# Side-chain replacements in a nanobody designed against an Enterococcus cystatin domain-containing protein

Target sequence: MTEIDGGITIPESPTITDEHKKLVEEARKTLDDSSEAIPFALLGTQVVAGTNYWILCKVNMFGPTQSEKLVTYKINKNLQDEVTLLEATTFEF

Starting nanobody (VHH): QLQLVESGGGLVQAGGSMRLSCAASRNVNIILWGWHRQAPGKQRELVAKILDDYDFYADSVKGRFTISRDNTKNTVYLQMNSLKVEDTAVYYCAAQGFIFAEPYWGQGTQVTVSS

The site on this cystatin domain-containing protein lies mostly on strands, which carry nonpolar I8, I10, F40, A41, L43, W54, L56 and L70 among polar residues such as D5, K58, E68 and T72. Target loops add others, including E12, P14, F91 and F93.

All structures and binding effects described here are computed, not measured. Numbering is sequential along each chain. Each mutant is made from, and compared with, the best design so far, called the template. The first template is the starting nanobody, which has no reliable placement on the target.

## N29L and L51A

Replacing N with L at position 29 in CDR1 and L with A at position 51 in CDR2 leaves predicted affinity about the same. Neither design docks convincingly, so contacts cannot explain the result. The template stays.

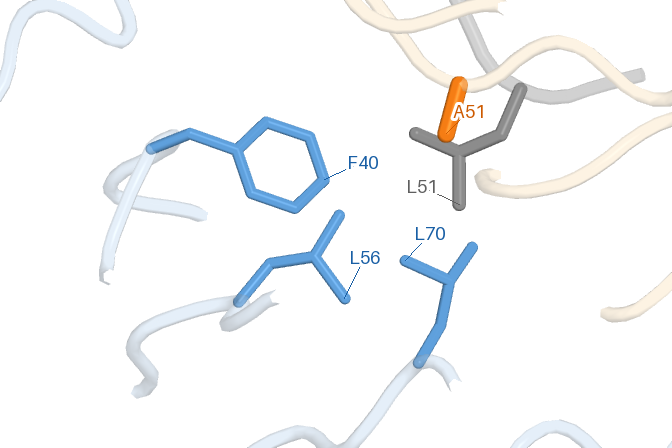
L to A at position 51 near target F40, L56 and L70, with the old side chain gray, the new one orange and target residues blue. Dashes in these pictures mark polar contacts in a single prediction; the text follows the consensus of the predictions, so the two can differ.

## L51N and F98L

With L to N at position 51 and F to L at position 98 in CDR3, predicted affinity decreases. Both replacements reduce nonpolar surface, but the binding mode remains uncertain and neither can be singled out. They are dropped.

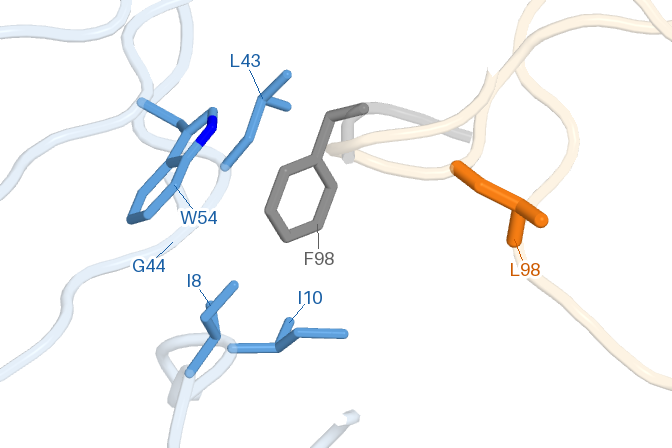
F to L at position 98, with target I8, I10, L43 and W54.

## L51A, Q96I and F98L

Combining L to A at position 51, Q to I at position 96 and F to L at position 98 makes little difference to predicted affinity. CDR3 trades an amide for a hydrocarbon at 96, yet the nanobody still finds no definite position. The starting design remains the template.

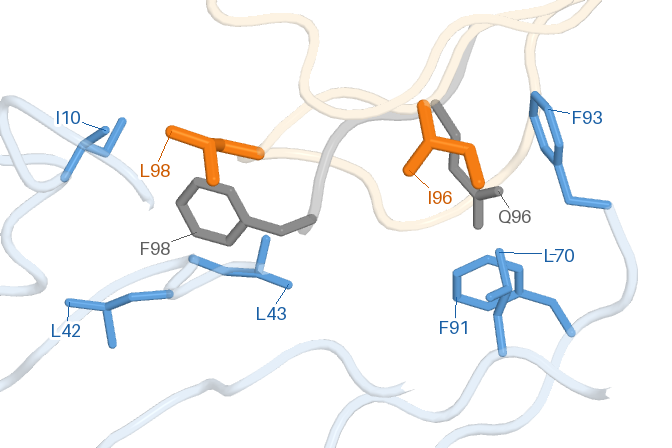
F to L at position 98 and Q to I at position 96 near target L43, L70, F91 and F93, with the old binder overlaid on the new pose.

## D52V, Q96M and I99L

This mutant carries D to V at position 52, Q to M at position 96 and I to L at position 99, and predicted affinity increases. A credible pose emerges. In CDR3, M96 rests against target F91 and L99 against target I8 and W54, while V52 in CDR2 grazes target L56. Exchanging a charge and an amide for nonpolar groups plausibly makes this hydrophobic surface easier to cover, although no replacement is isolated. All three enter the template.

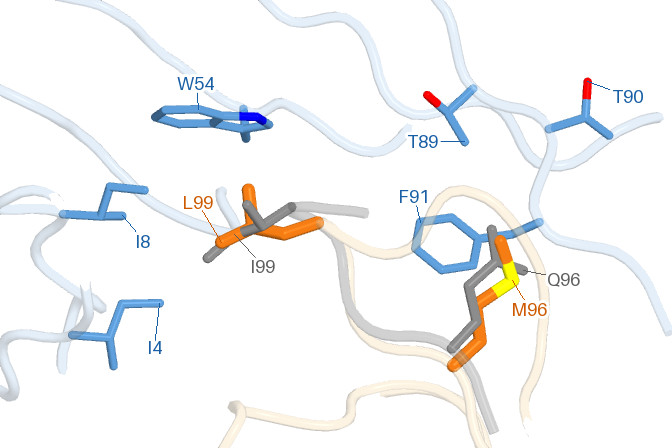
Q to M at position 96 and I to L at position 99, with target I8, W54 and F91.

## I31S and M96I

After I to S at position 31 in CDR1 and M to I at position 96, the modelled interface deteriorates. In the template, I31 meets target L43 and F91, and M96 also meets F91. The mutant can no longer be placed reliably. A small, polar serine probably suits this patch poorly, though the change at 96 may contribute. Neither is kept.

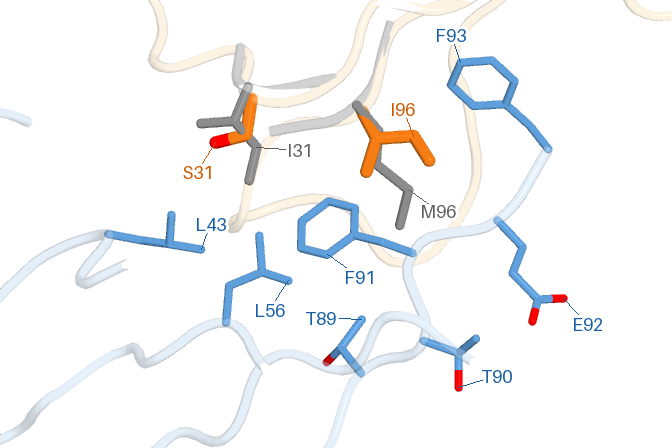
I to S at position 31 and M to I at position 96 near target L43, L56, F91 and F93, with the mutant overlaid on the earlier pose.

## L32F and M96Y

L to F at position 32 in CDR1 and M to Y at position 96 leave predicted affinity essentially level. F32 lies against target F91 and F93, as the leucine does, but Y96 lacks the methionine's contact with F91. The pose shifts, moving binder N29 from target I10 to E12 and P14. The aromatic rings appear to redistribute contacts without net benefit, and the template is unchanged.

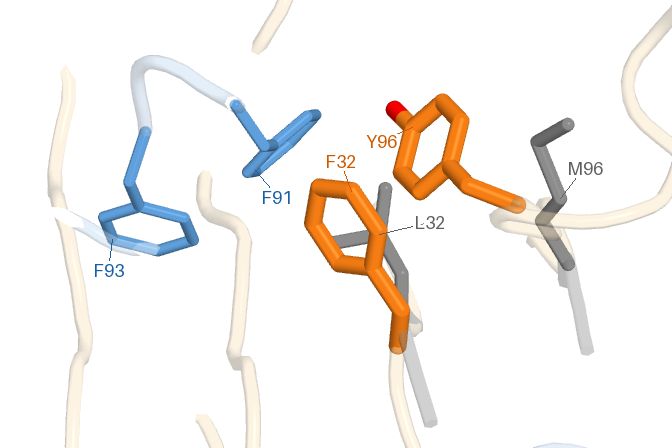
L to F at position 32 and M to Y at position 96 beside target F91 and F93, with the old binder overlaid on the new pose.

## L51A and M96I

With L to A at position 51 and M to I at position 96, predicted affinity holds roughly steady. I96 reaches target F93 as well as F91, while position 51 exchanges target L56 and L70 for F40. In the shifted pose, binder Y54 gains a hydrogen bond to target E68, but binder F98 leaves target W54. Gains and losses may cancel, and the template stays.

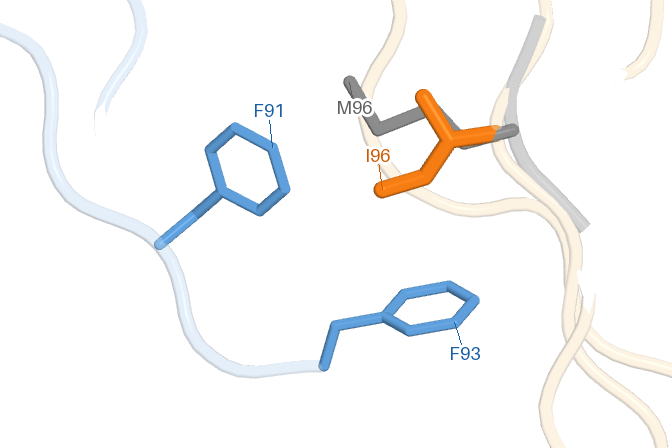
M to I at position 96 beside target F91 and F93, with the old binder overlaid on the new pose.

## L32R and L51F

L to R at position 32, together with L to F at position 51, decreases predicted affinity. The template's L32 sits against target F91 and F93, and its L51 against target L56 and L70, whereas the mutant has no dependable pose. Burying a charge at 32 or crowding a ring into 51 could be responsible. Both are discarded.

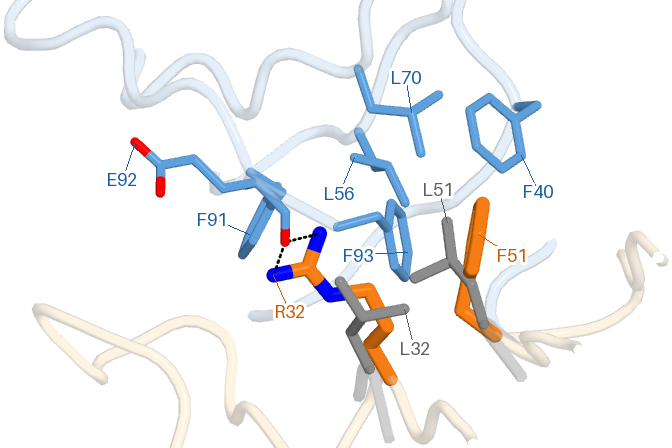
L to R at position 32 and L to F at position 51, with target F40, L56, L70, F91 and F93.

## I31F and F98L

The modelled interface improves with I to F at position 31 and F to L at position 98. F31 keeps target L43 and F91 and extends to L56. The smaller L98 retains target L43 and W54 but gives up I8, I10 and F91. Binder K49 also gains target F93. Moving aromatic bulk from CDR3 to CDR1 may fit their shared patch better, and the pair joins the template.

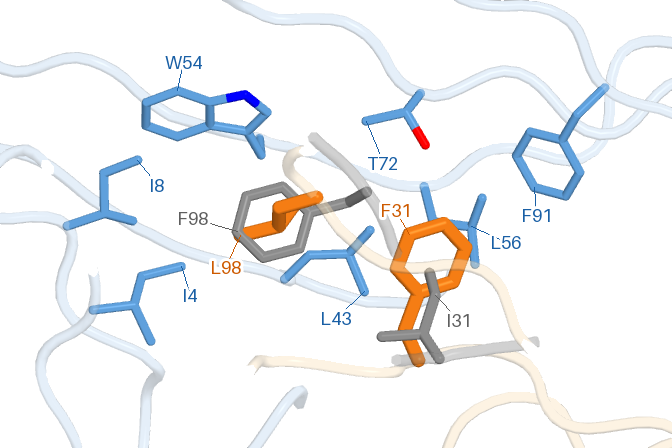
I to F at position 31 and F to L at position 98, with target L43, W54, L56 and F91.

## W33V, M96I and A101K

Predicted affinity decreases for W to V at position 33, M to I at position 96 and A to K at position 101. The nanobody adopts a different pose in which none of these residues holds a lasting contact. It loses both the light touch of W33 on target F93 and the packing of M96 against target F91. The cause cannot be assigned to one replacement, and none is retained.

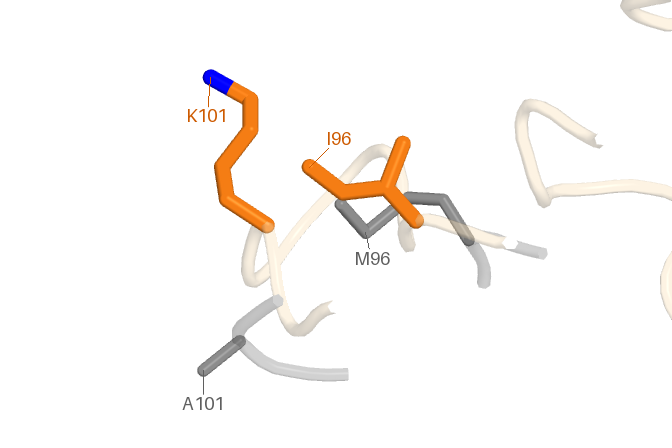
M to I at position 96 and A to K at position 101, with the old binder overlaid on the new pose and no target residue near enough to draw.

## N29L and W33V

Two CDR1 replacements, N to L at position 29 and W to V at position 33, make the modelled interface deteriorate. N29 contacts target I10 and hydrogen-bonds to the backbone of target L43. L29, whose side chain cannot form such a bond, only brushes target E12 and P14, and V33 has no stable partner. As the pose shifts, binder F31 loses target L43 and L56. Tryptophan 33 makes little contact itself but may support the loop. The template stays.

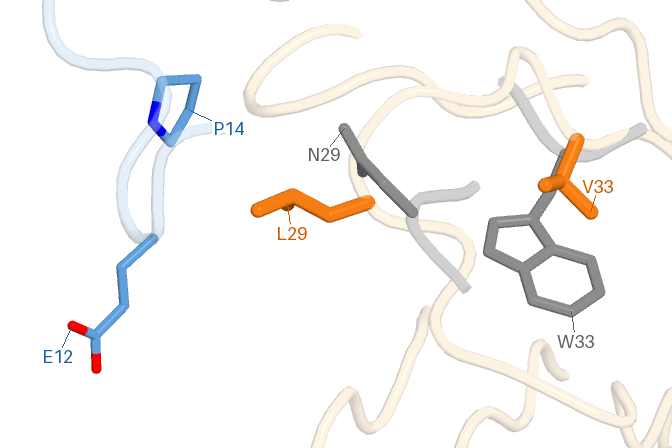
N to L at position 29 and W to V at position 33, with target E12 and P14 and the old binder overlaid on the new pose.

## L51A and M96I with F31 and L98 present

On the current template, L to A at position 51 and M to I at position 96 increase predicted affinity greatly. A51 only skims target F40, L56 and L70, where the leucine packs closely, and I96 adds target F93 to F91. The pose shifts, bringing binder I30, H36 and V52 against target I10, F93 and A41 respectively, while binder F31 leaves target L43 and L56.

The same pair is about neutral before F31 and L98 are introduced, so its benefit depends on one or both of them. The smaller residue at 51 may let this combination settle into a better fit. The mutant becomes the template.

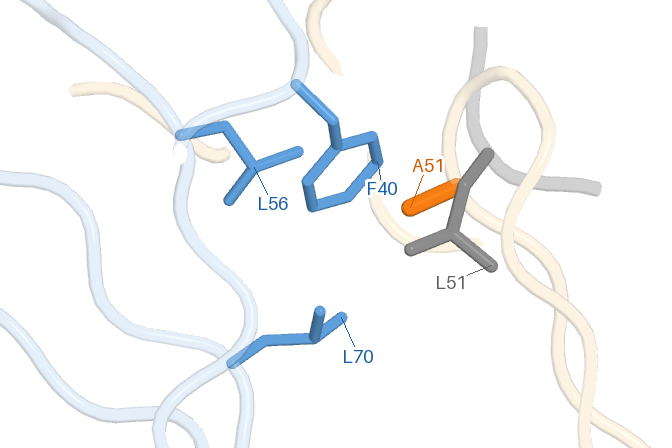
L to A at position 51, with target F40, L56 and L70.

## D53T and A101K

D to T at position 53 in CDR2 and A to K at position 101 in CDR3 bring no appreciable change in predicted affinity. Either residue at 53 makes only glancing contact with target F40. K101 keeps target F91, adds T89 and hydrogen-bonds to the T90 backbone, while binder A94 loses target F93. The cost of shielding lysine from water may offset its new contacts. The template is retained.

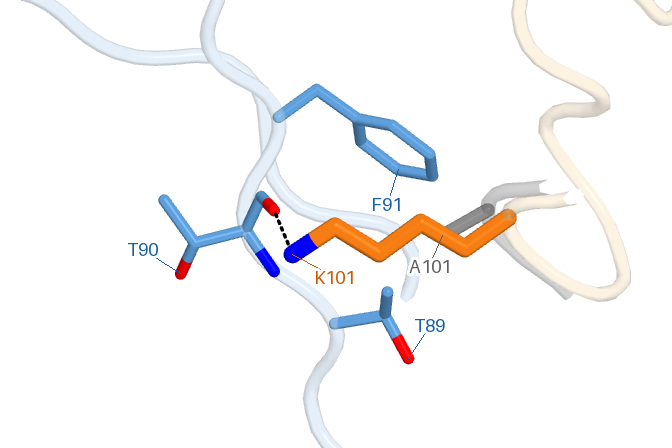
A to K at position 101, with target T89, T90 and F91.

## F31S and G97E

With F to S at position 31 and G to E at position 97, the modelled interface deteriorates sharply. F31 has no persistent target contact in this template, and S31 only grazes target L43 and L56. E97 loses the glycine's slight contact with target F91. The pose shifts, separating binder L32 from target F91 and binder L98 from target L56. An indirect effect on loop shape seems likely, since the original residues make so little contact. Both replacements are dropped.

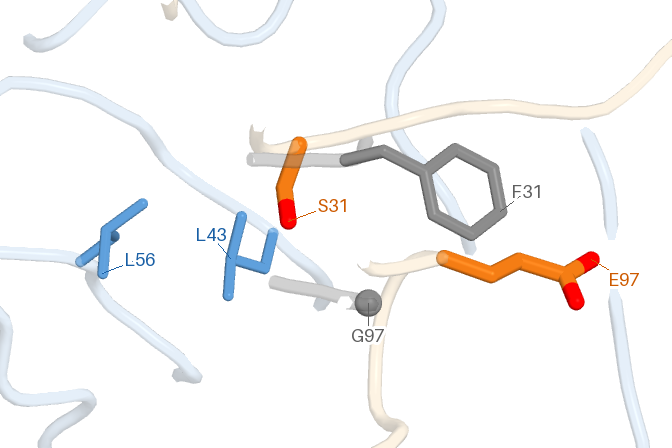
F to S at position 31 and G to E at position 97, with target L43 and L56 and the old binder overlaid on the new pose.

## L32V, G34S and I96V

A large decrease in predicted affinity follows L to V at position 32, G to S at position 34 and I to V at position 96. V32 no longer reaches target L70, V96 no longer reaches target F93, and S34 loses the glycine's faint contact with that ring. Binder H36 and A94 also lose F93. New hydrogen bonds to target E68 and the E92 backbone apparently cannot make up for the thinner packing. The template stands.

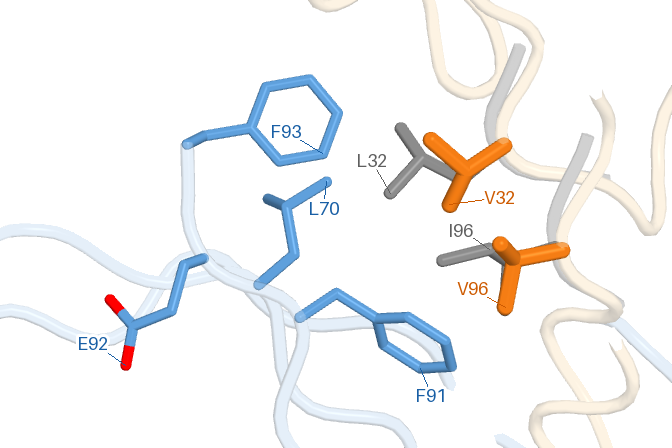
L to V at position 32 and I to V at position 96, with target L70, F91, E92 and F93.

## G34L and A101W

For G to L at position 34 and A to W at position 101, predicted affinity decreases steeply. L34 presses against target F93, which the glycine scarcely meets, and W101 adds target W54, T72 and T89 to the alanine's F91. Meanwhile, binder A94 loses target F93 and binder L98 loses target L56. The added bulk may strain the existing fit, though contacts alone do not explain so large a decline. Neither replacement is kept.

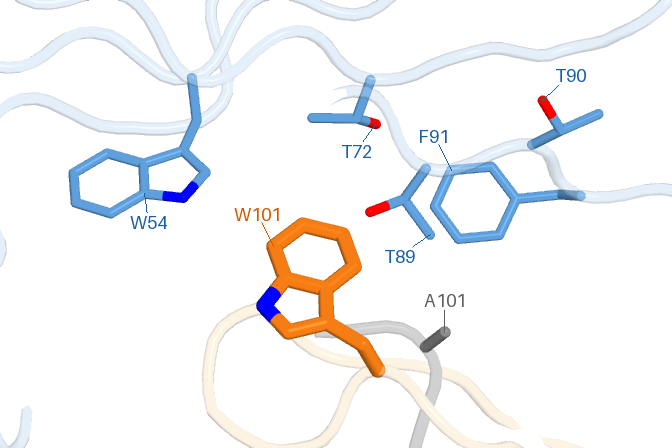
A to W at position 101, with target W54, T72, T89, T90 and F91.

## The final design

The best design overall is: QLQLVESGGGLVQAGGSMRLSCAASRNVNIFLWGWHRQAPGKQRELVAKIAVDYDFYADSVKGRFTISRDNTKNTVYLQMNSLKVEDTAVYYCAAIGLLFAEPYWGQGTQVTVSS

Its predicted affinity is far above that of the start, from which it differs by F31, A51, V52, I96, L98 and L99, and its interface is modelled with confidence.

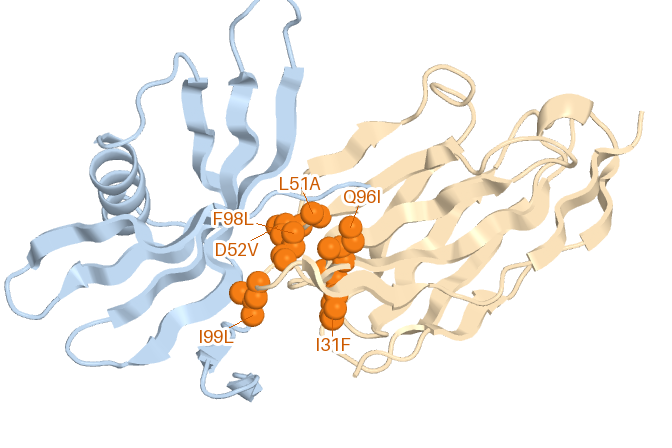
The whole final complex, with the target pale blue, the binder pale orange and side chains that differ from the start as orange spheres.

## What the target wants from a binder

The predictions favor closely fitted nonpolar packing around target F91 and F93. Binder L32 and I96 contact both rings, A101 meets F91, and H36, L46, K49 and A94 gather around F93.

On the strands, the favored design uses aliphatic and aromatic side chains. Binder L98 and L99 together cover target L43, W54 and L56, while binder I30, V52 and F100 meet target I10, A41 and I8 respectively. Binder Y54 lies against target F40, K58 and L70. Polar links include a salt bridge from binder R26 to target D5 and a hydrogen bond from the binder's L98 backbone to target T72.

The predictions also favor combinations: a small alanine at 51 and a branched isoleucine at 96 help once F31 and L98 accompany V52 and L99. They disfavor mutants with serine at 31, arginine at 32, valine at 33, shorter side chains at 32 and 96, or replacements of glycines 34 and 97, although each of these is tested only alongside other changes. Extra bulk or extra hydrogen bonds are best avoided where they displace existing nonpolar packing.